# Side-chain changes in a nanobody against a DUF234 protein

The target is a DUF234 domain-containing protein from unclassified Methanosarcinales, possibly just one domain of it: MSNRFDRIGKWWHRDKEIDLVALNEKSREILFIECKWKDMSPGAAKRELGKLEEKSEHVLYDSNKKDFGLIAKSIDKKEDLRQAGYLVMDLSDFRSKIG

The starting binder is a nanobody (VHH): QVQLQESGGGLVQAGGSLRLSCAASGSDFAVLLMGWYRQAPGKQRELVAHSATGGDTDYADSVKGRFTISRDNAKNTVYLQMNSLKPEDTAVYYCNALAFTGGRGPDFYWGQGTQVTVSS

Structure prediction before any mutation:
Amino acid sequence: MSNRFDRIGKWWHRDKEIDLVALNEKSREILFIECKWKDMSPGAAKRELGKLEEKSEHVLYDSNKKDFGLIAKSIDKKEDLRQAGYLVMDLSDFRSKIG
Amino acid sequence: QVQLQESGGGLVQAGGSLRLSCAASGSDFAVLLMGWYRQAPGKQRELVAHSATGGDTDYADSVKGRFTISRDNAKNTVYLQMNSLKPEDTAVYYCNALAFTGGRGPDFYWGQGTQVTVSS
């Protein structure tokens, strides 16, 4: 699978923004990602993901699958969020590519 | 894929200023984070500053108060205003970006670098 998503970009409507929305138009999968470049506790990360889920309800697209992700400088207890089904990443996930 | 092009490097006397620019280009991509790293000869590449698409910024302690990162999201362009330059700021400055092109997830892309030389 060379590319999972064929449409990608930022989404905005009035006062709401989502940093990344990616679509696979054939499978009708949609991925929502926010980037908050700060150190995040488990509670802060959960709150940001909850806000992202709420904002996504305003994206008018008939999808078969929705996924939600958060990228931050650091995310404490990332594995708990991954086990809950979220796509979470921080600098430690990219260490070899930065330096 | 995503290409990054730096500009604005050069030779400047200590105490002077320079402004670096970096534009991201390519097809069907979104930028989540842009930033600047630098590498002096014989040293490891180090973070200078990051700017996230939502407005968050991060600076190395050695440049706080002297350098300012800013961006133009419509142009996928990041800027680094470098004031009160010191000989210790001499390095190759690299633009980087965390961008998503629809593959296995976001990834970092790097520019080829621009030389900044600060003379005493």
């Amino acid at each position: 699978m060379s590319n999972r998503f064929d449409r990608i970009g930022k989404w905005w409507h009035r006062d709401k923004e989502i940093d990344l929305v990616a679509l696979n138009e054939k499978s009708r999968e949609i991925l929502f990602i926010e980037c908050k470049w700060k150190d995040m506790s488990p509670g802060a990360a959960k709150r940001e993901l909850g806000k992202l889920e709420e904002k996504s309800e305003h994206v008018l697209y008939d999808s078969n699958k929705k996924d939600f992700g958060l990228i931050a400088k650091s995310i404490d207890k990332k594995e708990d969020l991954r086990q809950a089904g979220y796509l979470v990443m921080d600098l430690s996930d990219f260490r070899s590519k930065i330096g | 894929q995503v290409q990054l092009q730096e500009s604005g490097g050069g030779l400047v006397q200590a105490g002077g200023s320079l402004r670096l620019s970096c534009a991201a280009s390519g097809s069907d991509f979104a930028v989540l984070l842009m930033g600047w790293y630098r590498q002096a000869p014989g040293k490891q590449r180090e973070l200078v500053a990051h700017s996230a698409t939502g407005g968050d910024t991060d600076y190395a302690d050695s440049v706080k108060g002297r350098f300012t990162i800013s961006r133009d999201n419509a142009k996928n362009t990041v800027y680094l205003q470098m004031n009160s330059l010191k000989p210790e700021d001499t390095a190759v400055y690299y633009c980087n970006a965390l961008a998503f092109t629809g593959g296995r997830g976001p990834d970092f892309y790097w520019g080829q670098g621009t030389q900044v030389t600060v003379s005493s």

Numbering is sequential along each chain, not by an antibody scheme. All structures here are models, and each change's effect on binding is likewise computed, not measured.

The site is largely nonpolar. The target's strands contribute Ile8, Leu20, Ala22, Leu31, Ile33, Ile71 and Met89, its helices Phe94 and Ile98, and its loops Phe5 and Trp37. Its charged residues include Asp19, Lys73 and Lys97. All three binding loops (CDRs) of the nanobody take part. Each step changes the parent, meaning the best design so far, and is compared with it.

## CDR1 beside the target's Asp19 and Leu20

Step 1 is L32D, and it scores far below the parent. The binder's Leu32 lies against the target's Asp19, Leu20 and Cys35. With aspartate there, the nanobody cannot be placed reliably, so there are no new contacts to read. A likely reason is that the carboxylate would face both a like charge and a greasy surface that offers no replacement for water.

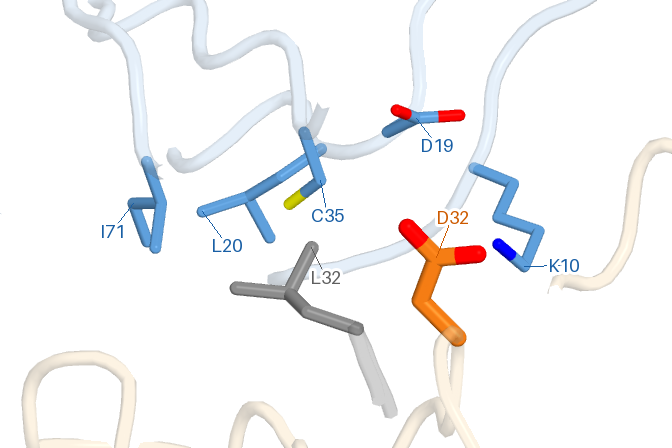
L32D near the target's Asp19, Leu20 and Cys35, with the old side chain gray, the new one orange and target residues blue. The close-ups each come from a single predicted structure, whose polar contacts are dashed; the description keeps to bonds found in a majority of the models.

Step 2, L32Q, has a negative predicted effect. Glutamine only grazes the residues that leucine rests on. CDR3 also shifts: it gains some contacts, but its Phe100 loses the target's Phe5, Ile8 and Ala22. Since a neutral polar residue also does worse, position 32 seems to need nonpolar character, and Leu32 stays.

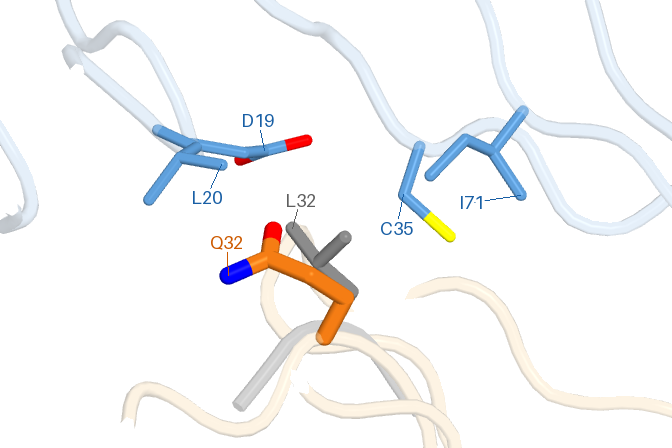
L32Q with the target's Asp19, Leu20, Cys35 and Ile71.

## Around the target's Ile71 and Phe94

Step 3, P106L, is predicted to stabilize the complex and becomes the parent. Pro106 in CDR3 touches the target's Ile33 and Ile71; leucine keeps both and reaches Met89. Elsewhere, the binder's Phe100 picks up Ile33, its Leu32 loses Cys35, and its Gly102 loses a backbone hydrogen bond to Arg4. The longer side chain probably covers this hydrophobic patch better, though removing proline's backbone constraint may also matter.

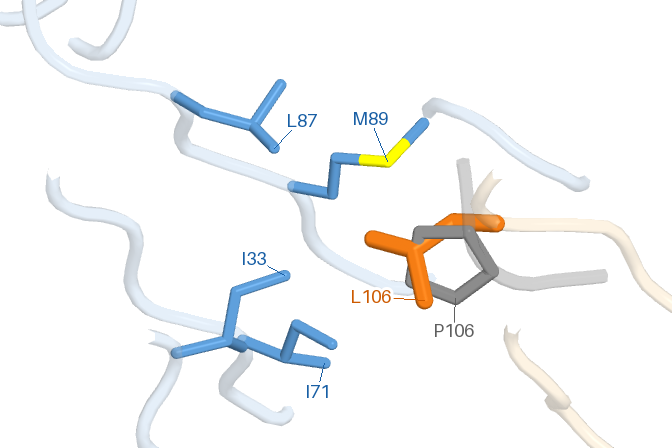
P106L with the target's Ile33, Ile71, Leu87 and Met89.

Step 4 is D58T/L98T, whose predicted effect is strongly negative. In CDR2, Asp58 forms a salt bridge with the target's Lys73, whereas Thr58 lies against Trp37 instead. In CDR3, Leu98 spans the target's Ile71 and Phe94, while the shorter, more polar threonine reaches only Phe94. Either loss could be costly, and this step cannot separate them. Both changes are dropped.

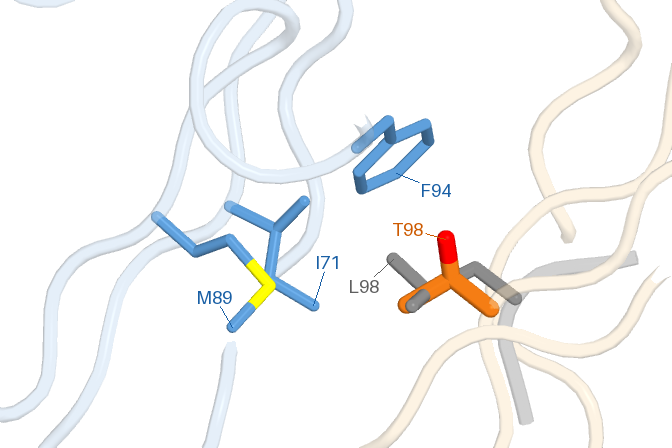
L98T with the target's Ile71, Met89 and Phe94.

Step 5 makes L98Y, which scores below the parent. Tyrosine still meets the target's Ile71 and Phe94, and the binder's Asp58 even gains a contact with Trp37, so the contacts do not explain the drop. Perhaps a flat ring with a hydroxyl fits less well than a branched aliphatic chain. Leu98 is retained.

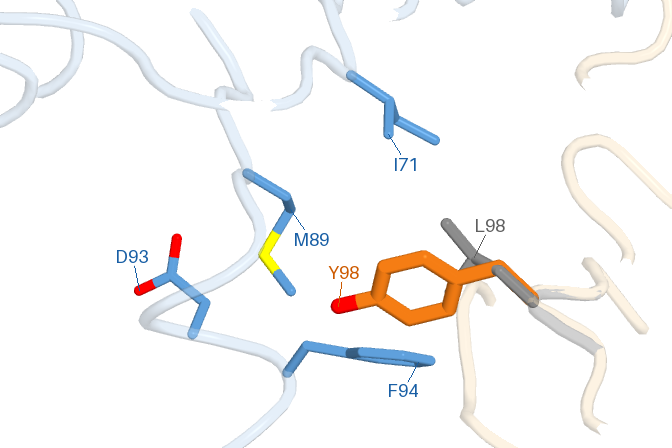
L98Y with the target's Ile71, Met89, Asp93 and Phe94.

## CDR3 and CDR2, from the target's Phe5 to Cys35

Step 6, G102L/F108L, has a positive predicted effect, and both CDR3 changes carry forward. Gly102 offers a backbone hydrogen bond to the target's Phe5; Leu102 trades that for packing along Phe5, Asp6, Arg7 and Ile8. At binder position 108, contacts with the target's Phe94 and Ile98 give way to one with Lys97. The surface newly covered by Leu102 is a plausible source of the gain, but neither change is tested alone.

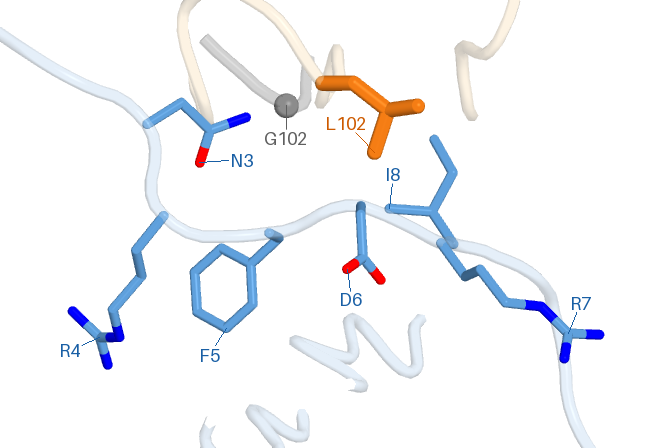
G102L with the target's stretch from Asn3 to Ile8.

Step 7, A52K, is predicted to destabilize the complex severely and is discarded. Ala52 in CDR2 only brushes the target's Cys35 and Trp37. Lysine makes a salt bridge with Asp19 and a hydrogen bond to the Cys35 backbone, but brings its charge near the target's Lys36. The binder also loses Thr53's contact with Asp19, Asp56's hydrogen bond to the Trp37 backbone, and framework Tyr37's contact with Ile98. Repulsion and disturbed neighbours apparently outweigh the new salt bridge.

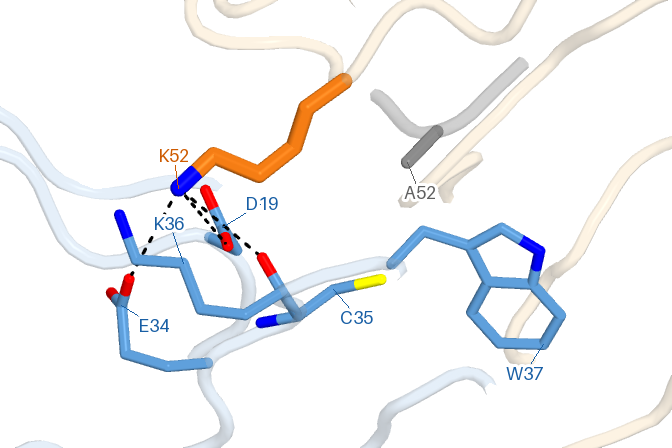
A52K with the target's Asp19, Cys35, Lys36 and Trp37.

Step 8 is F100Y, and it scores level with the parent, so it is not adopted. Either ring at this CDR3 position sits among the target's Ile8, Leu20, Ala22, Leu31 and Ile33, although tyrosine no longer touches Phe5. The patch seems to tolerate the hydroxyl without rewarding it.

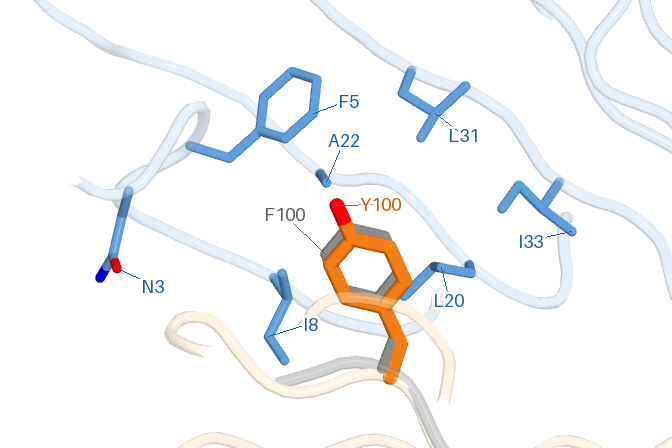
F100Y with the target's Phe5, Ile8, Leu20, Ala22, Leu31 and Ile33.

## Around the target's Trp37

Step 9, A30S/L33V, has an essentially neutral predicted effect, and the parent stands. In CDR1, serine at position 30 skims the target's Ile8 and Leu20 just as alanine does, and Val33 keeps leucine's contact with Trp37. Other packing shifts both ways: the binder's His50 gains Leu91, for example, while its Leu98 loses Ile71. These shifts may simply cancel.

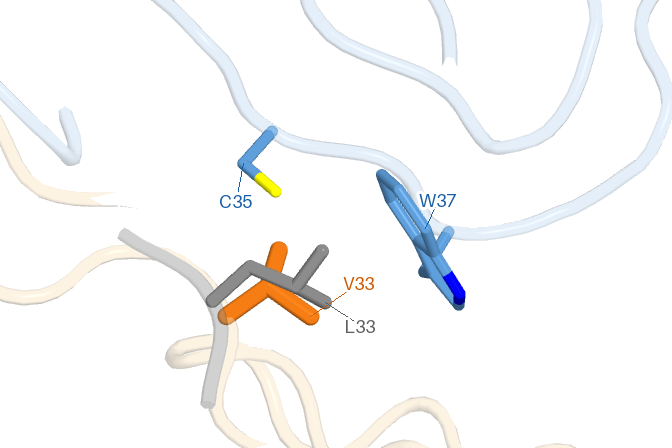
L33V with the target's Cys35 and Trp37.

Step 10 brings D56E, which is predicted to leave stability about unchanged and is not kept. Like aspartate, Glu56 in CDR2 rests on the target's Trp37 and hydrogen bonds to its backbone. It also touches Lys36, to no evident benefit. Either acid seems able to make the interaction that matters.

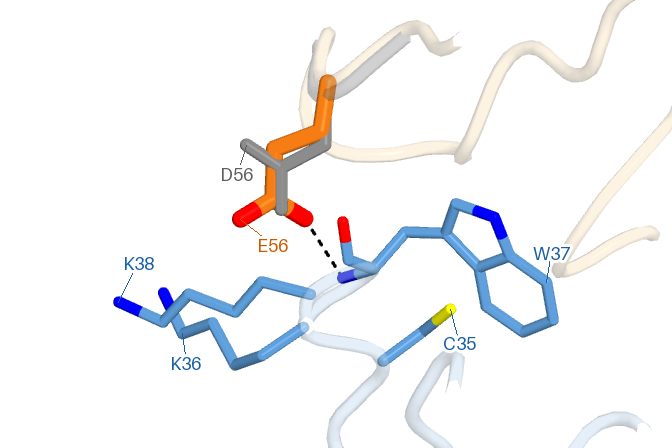
D56E with the target's Cys35, Lys36, Trp37 and Lys38.

In step 11, D58E scores about the same as the parent. Glutamate preserves the salt bridge to the target's Lys73 and adds packing and a hydrogen bond with Trp37. The additions bring no clear gain, possibly because ordering a longer side chain has its own cost. Asp58 remains.

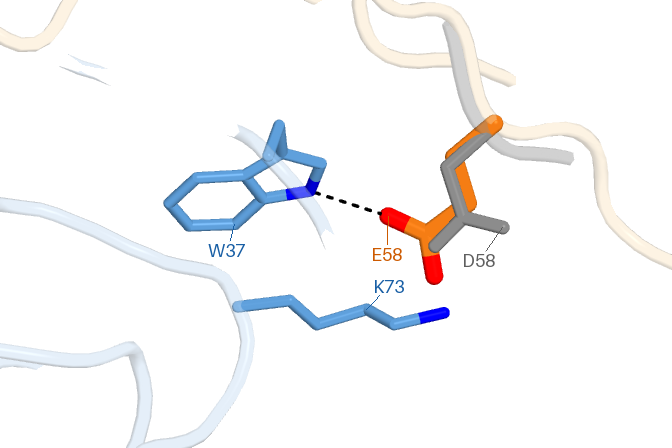
D58E with the target's Trp37 and Lys73.

## CDR3 and CDR1 on the Ile8 side of the target

Step 12 is T101R, with no appreciable predicted effect. Neither threonine nor arginine at this CDR3 position makes a lasting contact with the target, which probably explains why such a large difference in size and charge matters so little. The parent keeps Thr101.

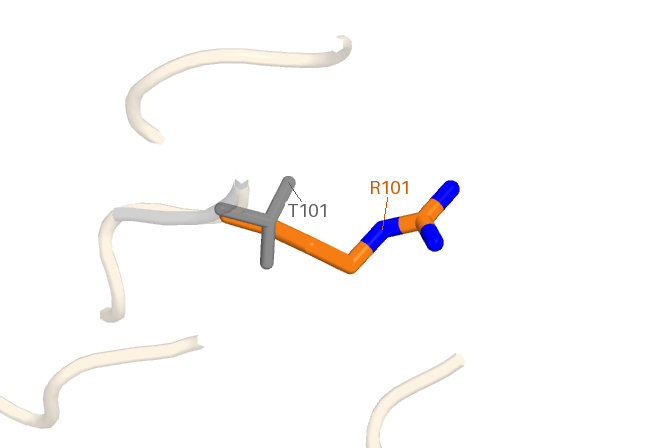
T101R, with no target residue near enough to draw.

Step 13, A30V/F100Y, scores above the parent and replaces it. Where Ala30 hardly reaches the target, Val30 settles against Ile8, Gly9 and Leu20. The binder's Tyr100 makes the same contacts as in step 8. Because F100Y alone is neutral on this same parent, the gain points to valine, though it could depend on having tyrosine alongside. Valine's extra methyl groups presumably fill a gap that alanine and serine leave open.

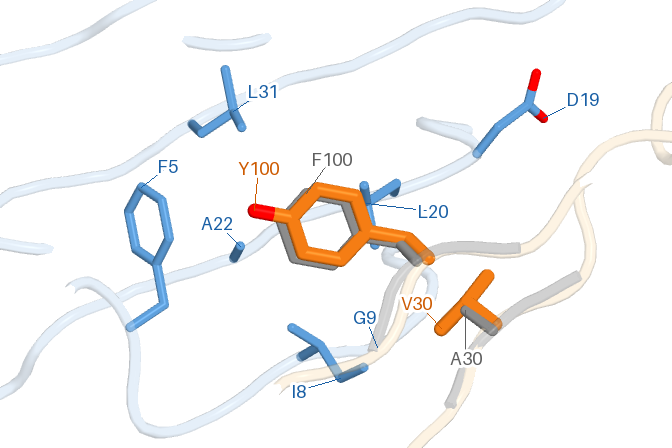
A30V/F100Y with target residues including Ile8, Gly9, Leu20, Ala22 and Leu31.

For step 14, F29V, the predicted effect is neutral. Both side chains at this CDR1 position make only glancing contact with the target's Ile8, so the ring seems to contribute little to the interface. The binder's Leu106 gains a contact with Phe94 without any clear advantage, and Phe29 stays.

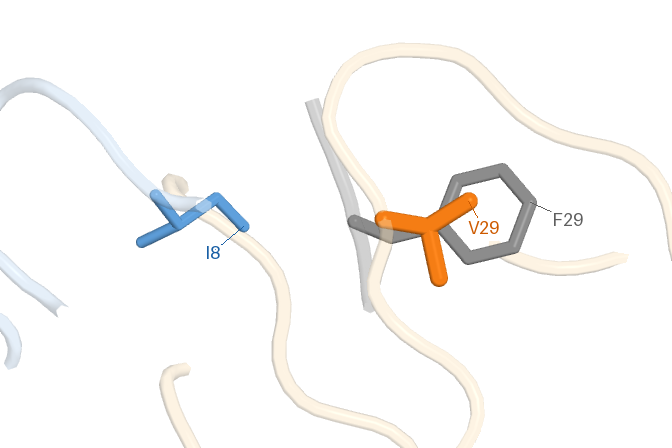
F29V with the target's Ile8.

## Binder position 33 and the target's Trp37

Step 15, L33K/D56S, scores far below the parent and is set aside. In the parent, Leu33 lies against the target's Trp37, while Asp56 touches Trp37 and Lys38 and hydrogen bonds to the Trp37 backbone. The variant has no dependable binding arrangement to inspect. Adding a positive charge and removing a negative one near the target's Lys36 and Lys38 could be unfavorable, as could lost packing, but the blame cannot be divided.

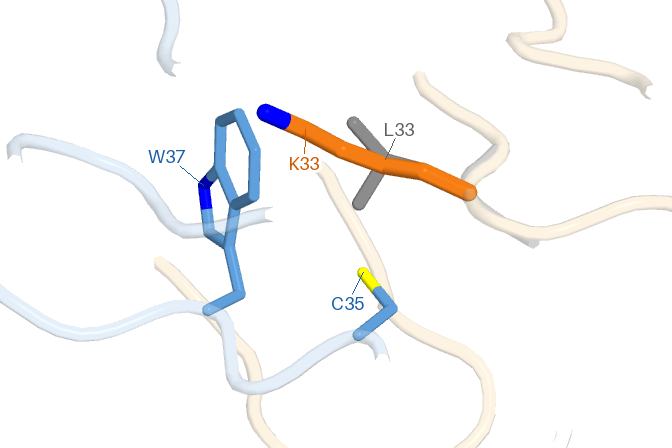
L33K laid onto the parent's pose, with the target's Cys35 and Trp37.

Step 16, L33Y/Y100K, is predicted to destabilize the complex greatly, so the parent stands. Again the model leaves the nanobody's placement uncertain. In the parent's arrangement, Lys100 would put a charge among the target's Ile8, Leu20, Ala22, Leu31 and Ile33, and Tyr33 might crowd Trp37. Either or both could be responsible.

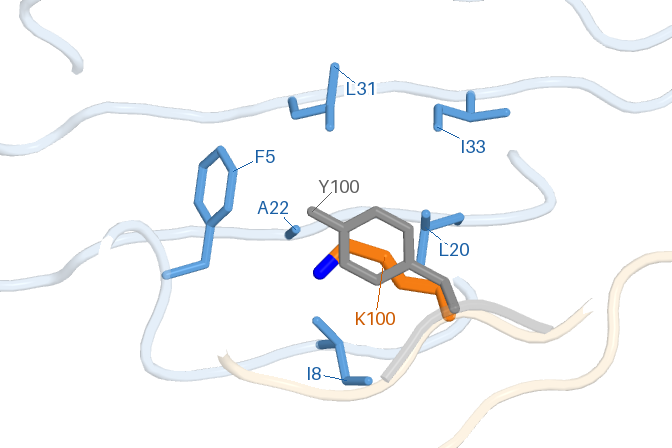
Y100K laid onto the parent's pose, with the target's Phe5, Ile8, Leu20, Ala22, Leu31 and Ile33.

## The whole interface

The best design comes from step 13 and carries A30V/F100Y/G102L/P106L/F108L. It scores far above the starting nanobody, and its interface is predicted with confidence.

Its sequence is: QVQLQESGGGLVQAGGSLRLSCAASGSDFVVLLMGWYRQAPGKQRELVAHSATGGDTDYADSVKGRFTISRDNAKNTVYLQMNSLKPEDTAVYYCNALAYTLGRGLDLYWGQGTQVTVSS

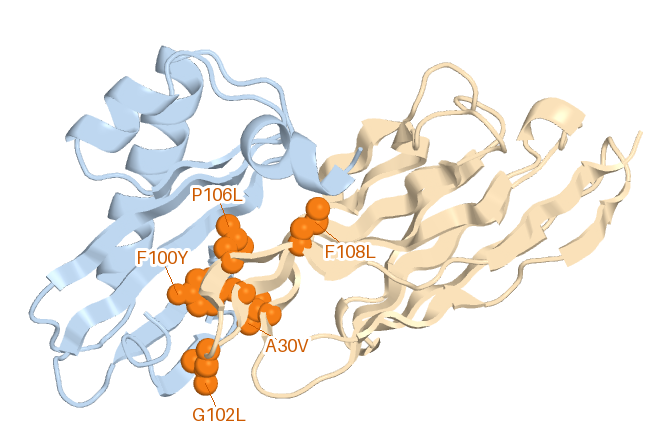
The final complex, with the target pale blue, the binder pale orange and side chains that differ from the start as orange spheres.

The predictions favor broad nonpolar coverage of the target's strands. On the binder, that means valine at 30 against Ile8 and Leu20, leucine at 32 beside Asp19, leucine at 98 across Ile71 and Phe94, an aromatic ring at 100, and leucine at 106 reaching Met89. Leucines at 102 and 108 are favored as a pair.

Around the target's Trp37, the models are compatible with leucine or valine at binder position 33, a small residue at 52, and either acid at 56 and 58, preserving the backbone hydrogen bond and the Lys73 salt bridge. The binder's His50 also hydrogen bonds to Trp37, and its Asp107 and Trp110 engage Lys97, though none of these is varied. Positions 29 and 101 appear tolerant.

The predictions disfavor polar or acidic residues at binder position 32, tyrosine at 98 and lysine at 52, along with the pairs D58T/L98T, L33K/D56S and L33Y/Y100K. On this surface, they reward well-fitted hydrophobic packing more than extra polar contacts.